# Designing a minibinder for a bacterial MmcQ/YjbR family DNA-binding protein

Target sequence: MNQPSTLKERILQYAQVHLGAEPEHLWAKFPRYAVLRHSENAKWFAVFLEVPGTRLGLERPESVDILDVKCGPLLAGSLLGIPGILPAYHMNKSNWVTLLLDGSLPEEEIIRLLELSYDLTKPAARRAGRPKAE

Starting binder: MRKLTPKEYEEKKKEAQKIYKELSKEFNVGPPKKVSELSVDILLVGITIKLEDADSKEEFEAKLELLEFLANNFKDKDIQKHYKIFKKRYLSQ

Predicted starting complex, target first:
């Protein structure tokens, strides 16, 4: 008997299958915190946290799953107008944003932003060296 | 590993306390009065985040020295694991 997977679980599965990134639980006392990083340079591209909603400025005292992703300084400000995207929690607010994993932001958009973060953080040789196909 | 002077030791303590204070509200703990009262787990979260967020090699080096200080002063396998990871990343830049 299978339970429906959570949004967090589906995003983690996407990263494992399509980005080749296994979640790492770096802090033993916070087993629900997880990081996705590149194997080549160890840079983080996603941070999964569980945070009381009041700490996020929400009218919800219960804990909310969130995902921090890197977006760079030019994009961060424009993303904050989108429902379900908040100023980065813990991470640098100039380069990161927080994505709510409560259903307010469509899964497709979360995946697009995760892929952007992955591309922004990968080794510079891979990023710079791709020739235009065809 | 070289021994820190008393002044250098106090500087590292103050830096660790500052990082802990920034996270204390999230974990419903009061501000620290002494380094010995710091939760190693909370401090590790804070310093690994600051290492990842570092905007310059100099900032990264400073935080790495703090992580090394923690690794030398706390017999904690997670601290030592993280130090090894970030040290390796620093050396390959």

Nothing here is measured: all structures and outcomes are computed predictions.

## Design 1

The binder's Ile85 only grazes the target's Arg37 and Ala42. Would changing isoleucine 85 to glutamate make a stronger or a weaker candidate?

Result: Neither; it is predicted to be about equivalent. Glu85 forms a salt bridge with the target's Arg37, but the binder's Glu52 stops packing against Lys43 and Met91, perhaps cancelling the gain. The starting binder remains the parent sequence, the best so far and the basis for the next design.

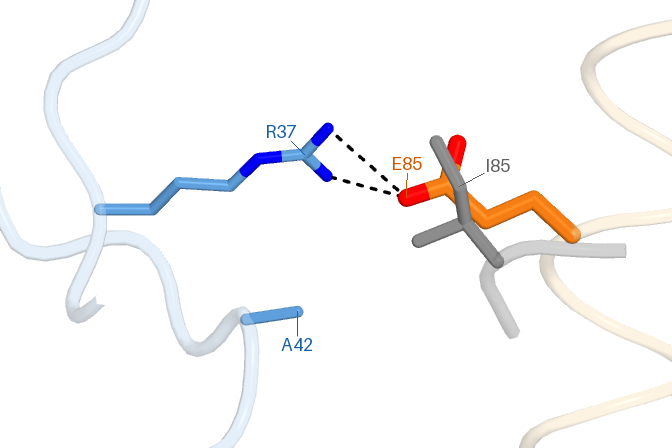
Isoleucine 85 to glutamate near Arg37 and Ala42, with the old side chain gray, the new one orange and target residues blue. These views use one predicted model apiece and draw its polar contacts as dashes; the text follows the consensus of the predictions, so the two can differ.

## Design 2

The binder's Thr48 hydrogen-bonds to the target's Trp27 and rests against Trp44, while Asp78 brushes Ala28. True or false: threonine 48 to lysine with aspartate 78 to tryptophan would boost affinity?

Result: False; predicted affinity falls sharply, and no reliable binding arrangement emerges. A long, charged lysine may fit poorly between two tryptophans, though the bulky Trp78 could also be responsible.

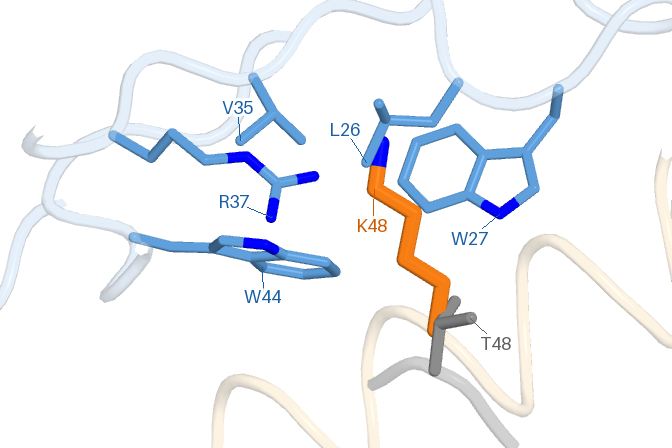
Threonine 48 to lysine, laid onto the parent's pose, near the target's Trp27 and Trp44.

## Design 3

The binder's Asp53 lies against the target's Met91 and Asn92, hydrogen-bonding to the Asn92 backbone. How does aspartate 53 to asparagine rate?

Result: Beneficial, the prediction says. Asn53 keeps those contacts and adds a hydrogen bond to the target's His90 backbone. Its amide can donate hydrogen bonds where a carboxylate cannot, which may help in this particular sequence. This becomes the parent sequence.

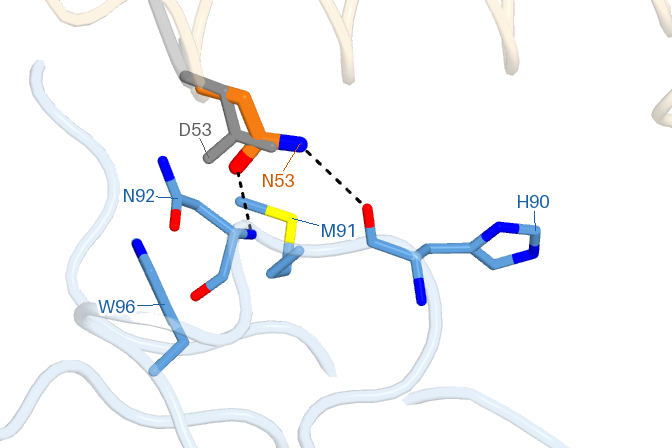
Aspartate 53 to asparagine beside the target's His90, Met91 and Asn92.

## Design 4

The binder's Glu26 hydrogen-bonds to the target's Tyr89 and His90 and touches Arg55, while Ile49 sits against Trp44, His90 and Met91. Do glutamate 26 to arginine and isoleucine 49 to histidine make a weaker or stronger partner?

Result: Weaker, by prediction. The binder settles into a different pose, where Arg26 has no lasting contact and His49 touches Trp44 and Met91 but not His90. Repulsion from the target's Arg55 is plausible, but the two substitutions cannot be separated.

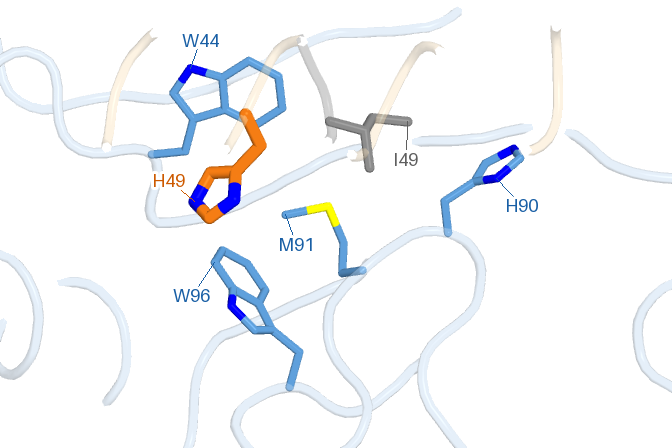
Isoleucine 49 to histidine near the target's Trp44, His90 and Met91.

## Design 5

The binder's Asn28, in a loop, skims the target's Arg55. Glu52 hydrogen-bonds to the Trp44 backbone and lies against Trp44 and Met91. Will the target be bound less tightly after asparagine 28 to threonine and glutamate 52 to phenylalanine?

Result: Yes, far less tightly in the prediction, which finds no dependable pose. A rigid ring may be awkward beside the target's Trp44, although the loop substitution could contribute.

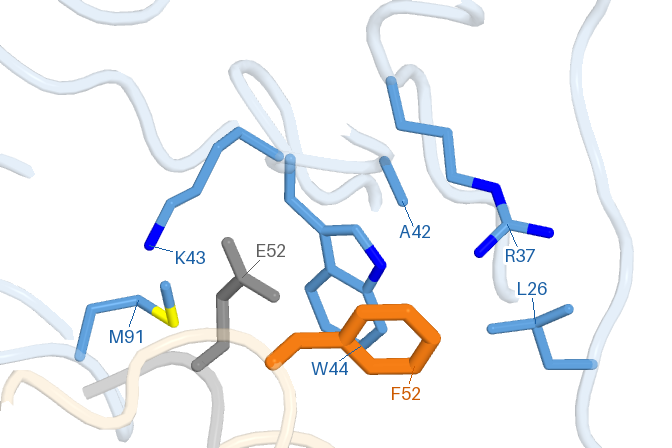
Glutamate 52 to phenylalanine near the target's Lys43, Trp44 and Met91.

## Design 6

The binder's Arg89 hydrogen-bonds to the backbone of the target's Ala42 and leans on Lys43. Does arginine 89 to lysine bring stronger binding than the parent sequence has?

Result: No, predicted binding weakens. Lys89 holds no stable contact with the target. Since the charge is unchanged, arginine's reach and broad hydrogen-bonding tip are probably what count.

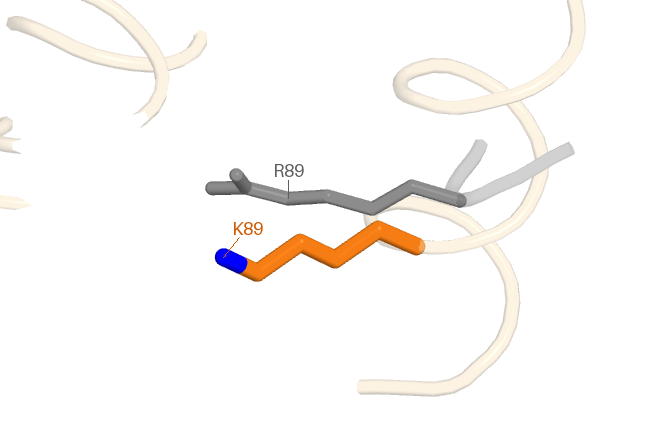
Arginine 89 to lysine, with the old binder laid onto the new pose and no target residue close enough to draw.

## Design 7

The binder's Leu23 hardly reaches the target's His90, and Glu26 contacts Arg55, Tyr89 and His90. Would leucine 23 to phenylalanine with glutamate 26 to aspartate give a stronger or a weaker candidate?

Result: Stronger, according to the prediction. Phe23 packs against the target's His90, while Asp26 keeps the hydrogen bonds to Tyr89 and His90 and rests on Tyr89. The binder's Lys25 now lies against Arg55 despite their like charges, and its Asp41 gains contact with Phe30. The ring and the shorter acid may fit around His90 more snugly, though neither can be credited alone. Both enter the parent sequence.

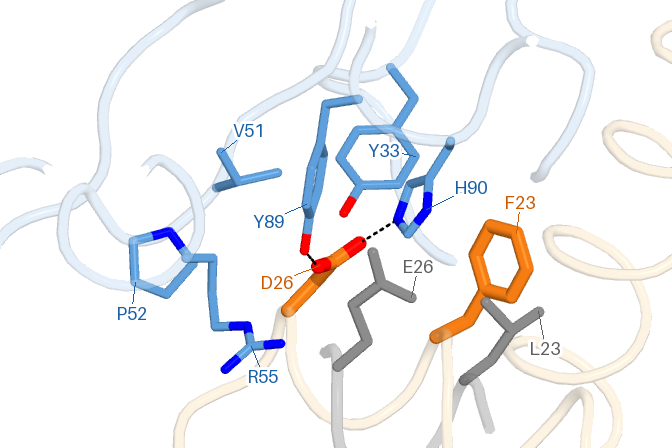
Leucine 23 to phenylalanine and glutamate 26 to aspartate near the target's Arg55, Tyr89 and His90.

## Design 8

The binder's Ile49 nestles against the target's Trp44 and His90, and Ile85 just reaches Arg37. True or false: isoleucine 49 to valine with isoleucine 85 to alanine would raise affinity?

Result: False; predicted affinity stays about level. Val49 keeps both contacts, and Ala85 gives up only a marginal one, which probably explains the tolerance. The parent sequence stays.

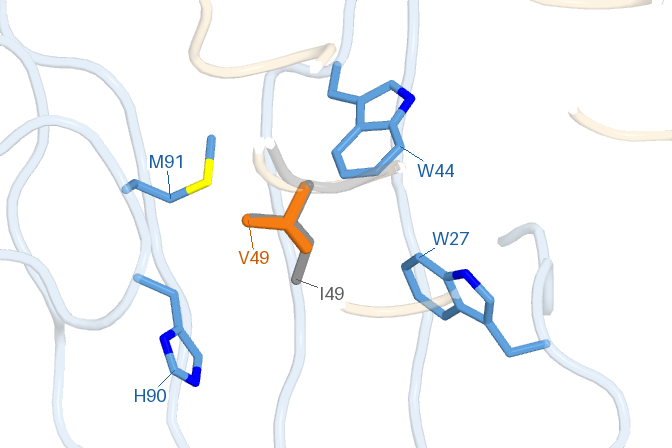
Isoleucine 49 to valine near the target's Trp44 and His90.

## Design 9

The binder's Glu52 now hydrogen-bonds to both the backbone and side chain of the target's Trp44, packing against it and Met91. How does glutamate 52 to isoleucine rate?

Result: Roughly neutral, as modelled, so it is not kept. Ile52 trades the hydrogen bonds for packing against the target's Trp44 and Val47. The binder's Thr48 and Ile49 lose touch with Trp44, and Thr48 swaps its Trp27 hydrogen bond for packing, while Glu22 gains a hydrogen bond to His90. These changes may balance out.

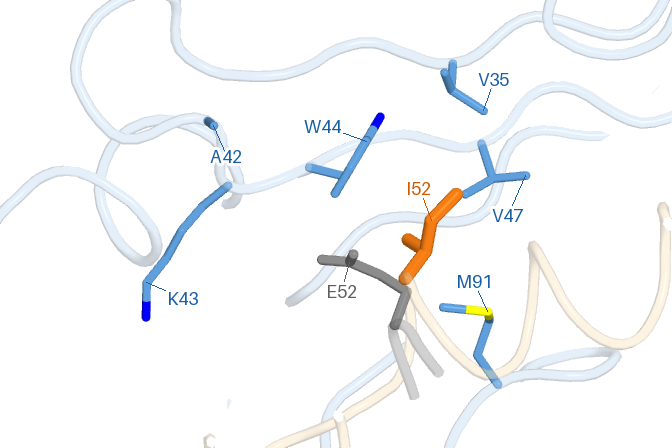
Glutamate 52 to isoleucine near the target's Trp44, Val47 and Met91.

## Design 10

The binder's Asp41 lies against the target's Lys29 and Phe30, and Glu52 engages Trp44 and Met91. Do aspartate 41 to glutamate and glutamate 52 to tryptophan make a weaker or stronger partner?

Result: Much weaker, the prediction suggests. Glu41 keeps the same contacts, while Trp52 touches the target's Ala42 and Trp44 without hydrogen bonding. The binder's Thr48 and Ile49 come off Trp44, and Arg89 loses its bond to Ala42. Crowding by the large ring is a likely, though unisolated, cause.

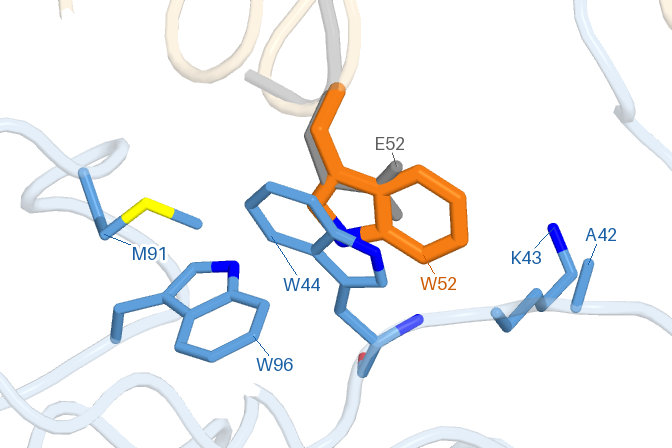
Glutamate 52 to tryptophan near the target's Ala42, Trp44 and Met91.

## Design 11

The binder's Asn53 hydrogen-bonds to the backbone at the target's His90 and Asn92 and rests against Met91 and Asn92. Will reverting asparagine 53 to aspartate loosen binding?

Result: No, predicted binding is about equally tight. Asp53 loses the His90 bond, but the binder's Glu22 forms one to that residue and may compensate. The advantage seen in design 3 thus seems to depend on the surrounding sequence. Asn53 stays.

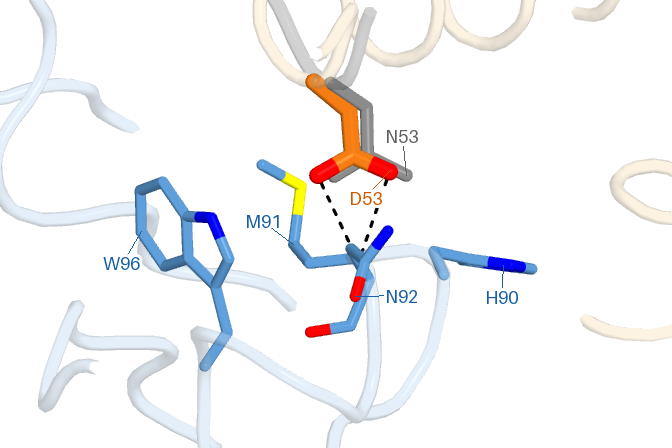
Asparagine 53 to aspartate beside the target's His90, Met91 and Asn92.

## Design 12

The binder's Glu52 hydrogen-bonds to the target's Trp44 and also touches Met91. Does glutamate 52 to asparagine bring stronger binding?

Result: No, modelled binding weakens. Asn52 retains only packing against Trp44. It seems too short for glutamate's hydrogen bonds and lacks the hydrophobic surface that isoleucine offers instead.

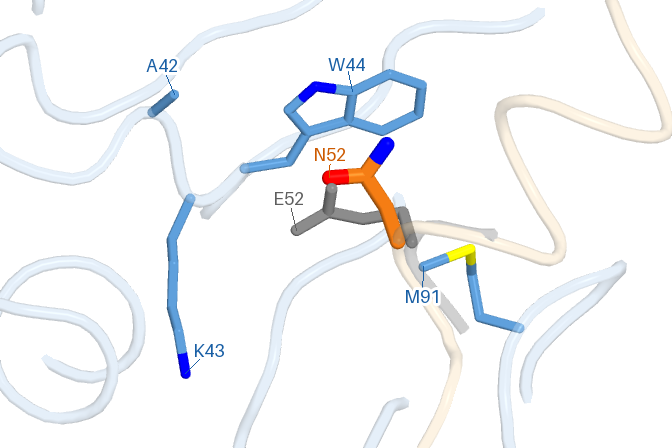
Glutamate 52 to asparagine near the target's Trp44 and Met91.

## Design 13

The binder's Asp26 hydrogen-bonds to the target's Tyr89 and His90 and packs against Tyr89. Would aspartate 26 to asparagine give a stronger or a weaker candidate?

Result: Far weaker, by prediction. Asn26 keeps both hydrogen bonds and loses only the packing, so contacts alone hardly explain the drop. The negative charge probably matters, strengthening those bonds or complementing the target's nearby Arg55.

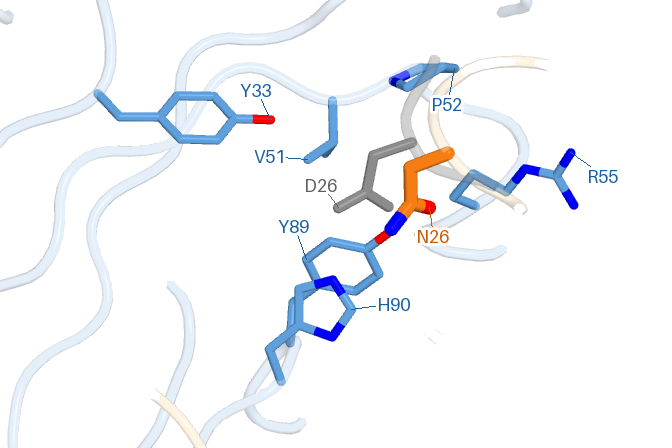
Aspartate 26 to asparagine near the target's Arg55, Tyr89 and His90.

## Design 14

The binder's Asn53 runs along the target's His90, Met91 and Asn92. True or false: asparagine 53 to glutamine would boost affinity?

Result: False; computed affinity holds roughly steady. The longer Gln53 gives up the His90 bond but keeps one to the Asn92 backbone and packs against Met91 and Trp96. The site appears to accept several polar side chains, and the parent sequence is unchanged.

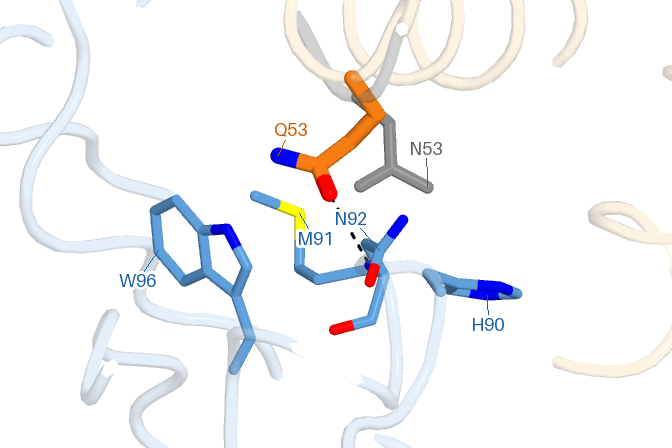
Asparagine 53 to glutamine near the target's Met91, Asn92 and Trp96.

## Design 15

The binder's Phe23 rests on the target's His90, while Ile42 lightly touches Phe30. How do phenylalanine 23 to asparagine and isoleucine 42 to tyrosine rate together?

Result: Harmful, the prediction indicates. The pose changes, with Asn23 hydrogen-bonding to the backbone of the target's Gly77 and Tyr42 lying against Arg55 and His90. Either removing one ring or adding the other could drive the shift.

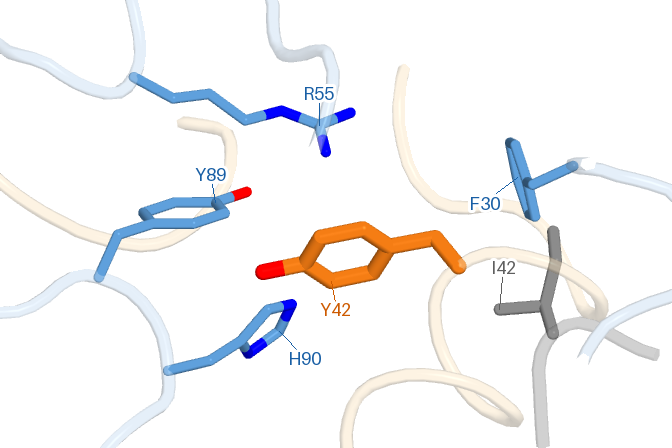
Isoleucine 42 to tyrosine with the target's Phe30, Arg55 and His90.

## Design 16

The binder's Val45 sits among the target's Trp27, Phe30 and Tyr33, and His82 touches Leu26 and hydrogen-bonds to its backbone. Do valine 45 to leucine and histidine 82 to glutamine make a weaker or stronger partner?

Result: Stronger, as modelled. Leu45 meets the same three rings and may fill the space between them better. Gln82 still touches the target's Leu26 but hydrogen-bonds to Arg37 instead, and the binder's Asp78 gains a bond to the Ala28 backbone. Either substitution could supply the benefit, and both join the parent sequence.

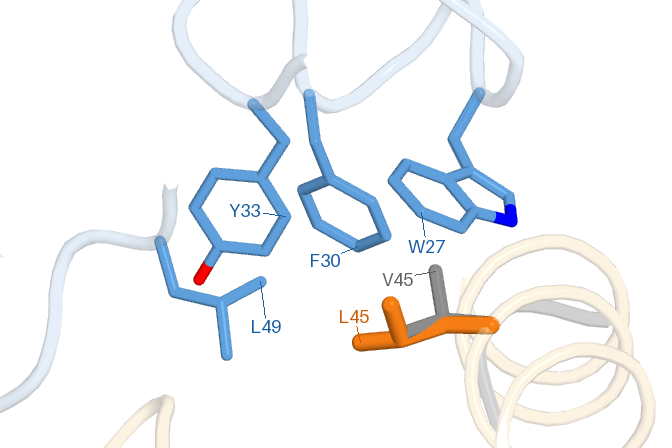
Valine 45 to leucine among the target's Trp27, Phe30 and Tyr33.

## Design 17

The binder's Glu52 and Asn53 hydrogen-bond to the target's Trp44, His90 and Asn92, and both touch Met91. Will the target be bound less tightly after glutamate 52 to tyrosine and asparagine 53 to leucine?

Result: Yes, much less tightly, by prediction. Tyr52 lies against the target's Trp44, and Leu53 against Trp44, Met91 and Trp96, but neither forms a hydrogen bond. The binder's Leu44, Thr48 and Ile49 also lose packing, suggesting that the pair unseats their helix.

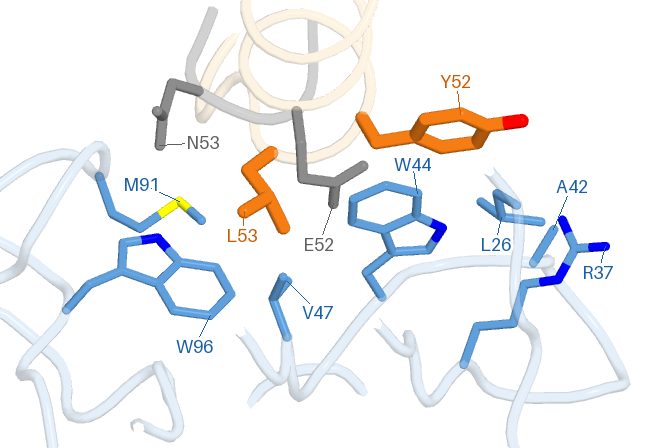
Glutamate 52 to tyrosine and asparagine 53 to leucine near the target's Trp44, Met91 and Trp96.

## Design 18

The binder's Leu38 has no persistent contact with the target. Does leucine 38 to aspartate bring stronger binding?

Result: No; predicted binding about matches the parent sequence, which stays. Asp38 makes no lasting contact either, so the position probably lies outside the interface.

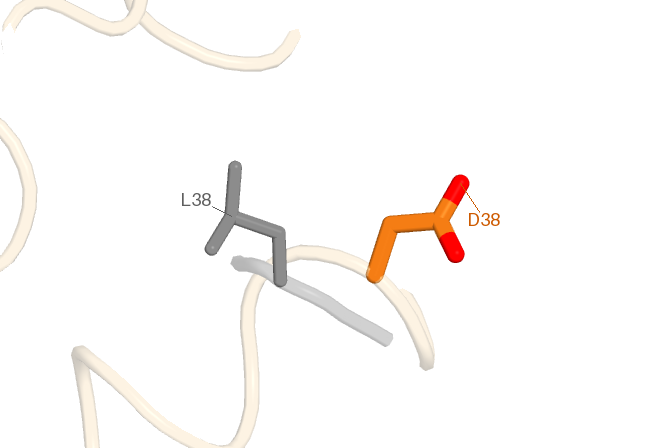
Leucine 38 to aspartate, with no target residue close enough to draw.

## Design 19

The binder's Glu52 hydrogen-bonds to the target's Trp44 and packs against it and Met91. Would glutamate 52 to valine give a stronger or a weaker candidate?

Result: Much weaker, the prediction says. Val52 keeps the packing but loses the hydrogen bonds. Farther away, the binder's Asp78 loses its bond to the target's Ala28, and Gln82 and Ile85 let go of Arg37. Valine may be too small to compensate as isoleucine does, although isoleucine was tried in an earlier parent sequence.

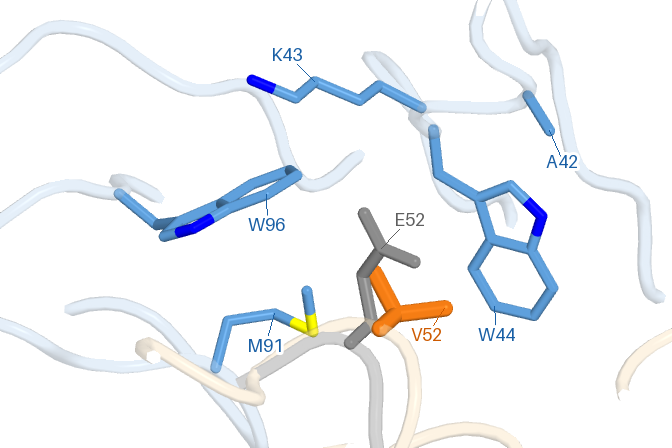
Glutamate 52 to valine near the target's Trp44 and Met91.

## What the target wants

The best binder is design 16, which carries Phe23, Asp26, Leu45, Asn53 and Gln82. It has a confidently modelled interface and is predicted to bind far better than the starting sequence.

Final sequence: MRKLTPKEYEEKKKEAQKIYKEFSKDFNVGPPKKVSELSVDILLLGITIKLENADSKEEFEAKLELLEFLANNFKDKDIQKQYKIFKKRYLSQ

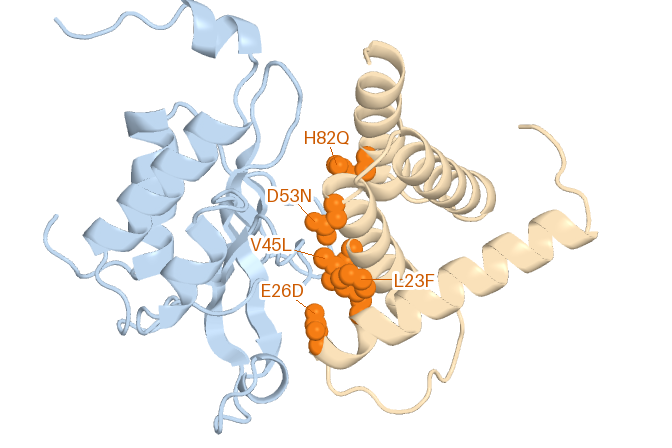
The final complex, with the target pale blue, the binder pale orange and side chains that differ from the start as orange spheres.

On the binder's first helix, the predictions favor an acid at position 26, facing the target's Tyr89 and His90, with aspartate accompanied by phenylalanine at 23.

On the second helix, they favor aliphatic side chains against the target's rings: leucine at 45 among Trp27, Phe30 and Tyr33, and isoleucine or valine at 49 against Trp44 and His90. Thr48 bridges Trp27 and Trp44. Position 52 suits glutamate, with isoleucine the only tolerated alternative tried, while 53 accepts asparagine, glutamine or aspartate beside Asn92.

On the fourth helix, they favor arginine at 89 for the target's Ala42 backbone, and glutamine at 82 toward Arg37, tested only alongside Leu45. Binder positions 38 and 85 seem forgiving.

The predictions argue against removing the charge at binder position 26, putting lysine at 89, or shortening 52 to asparagine or valine. Aromatic rings at 52 and lysine at 48 also look risky, although each was tried only with a second substitution.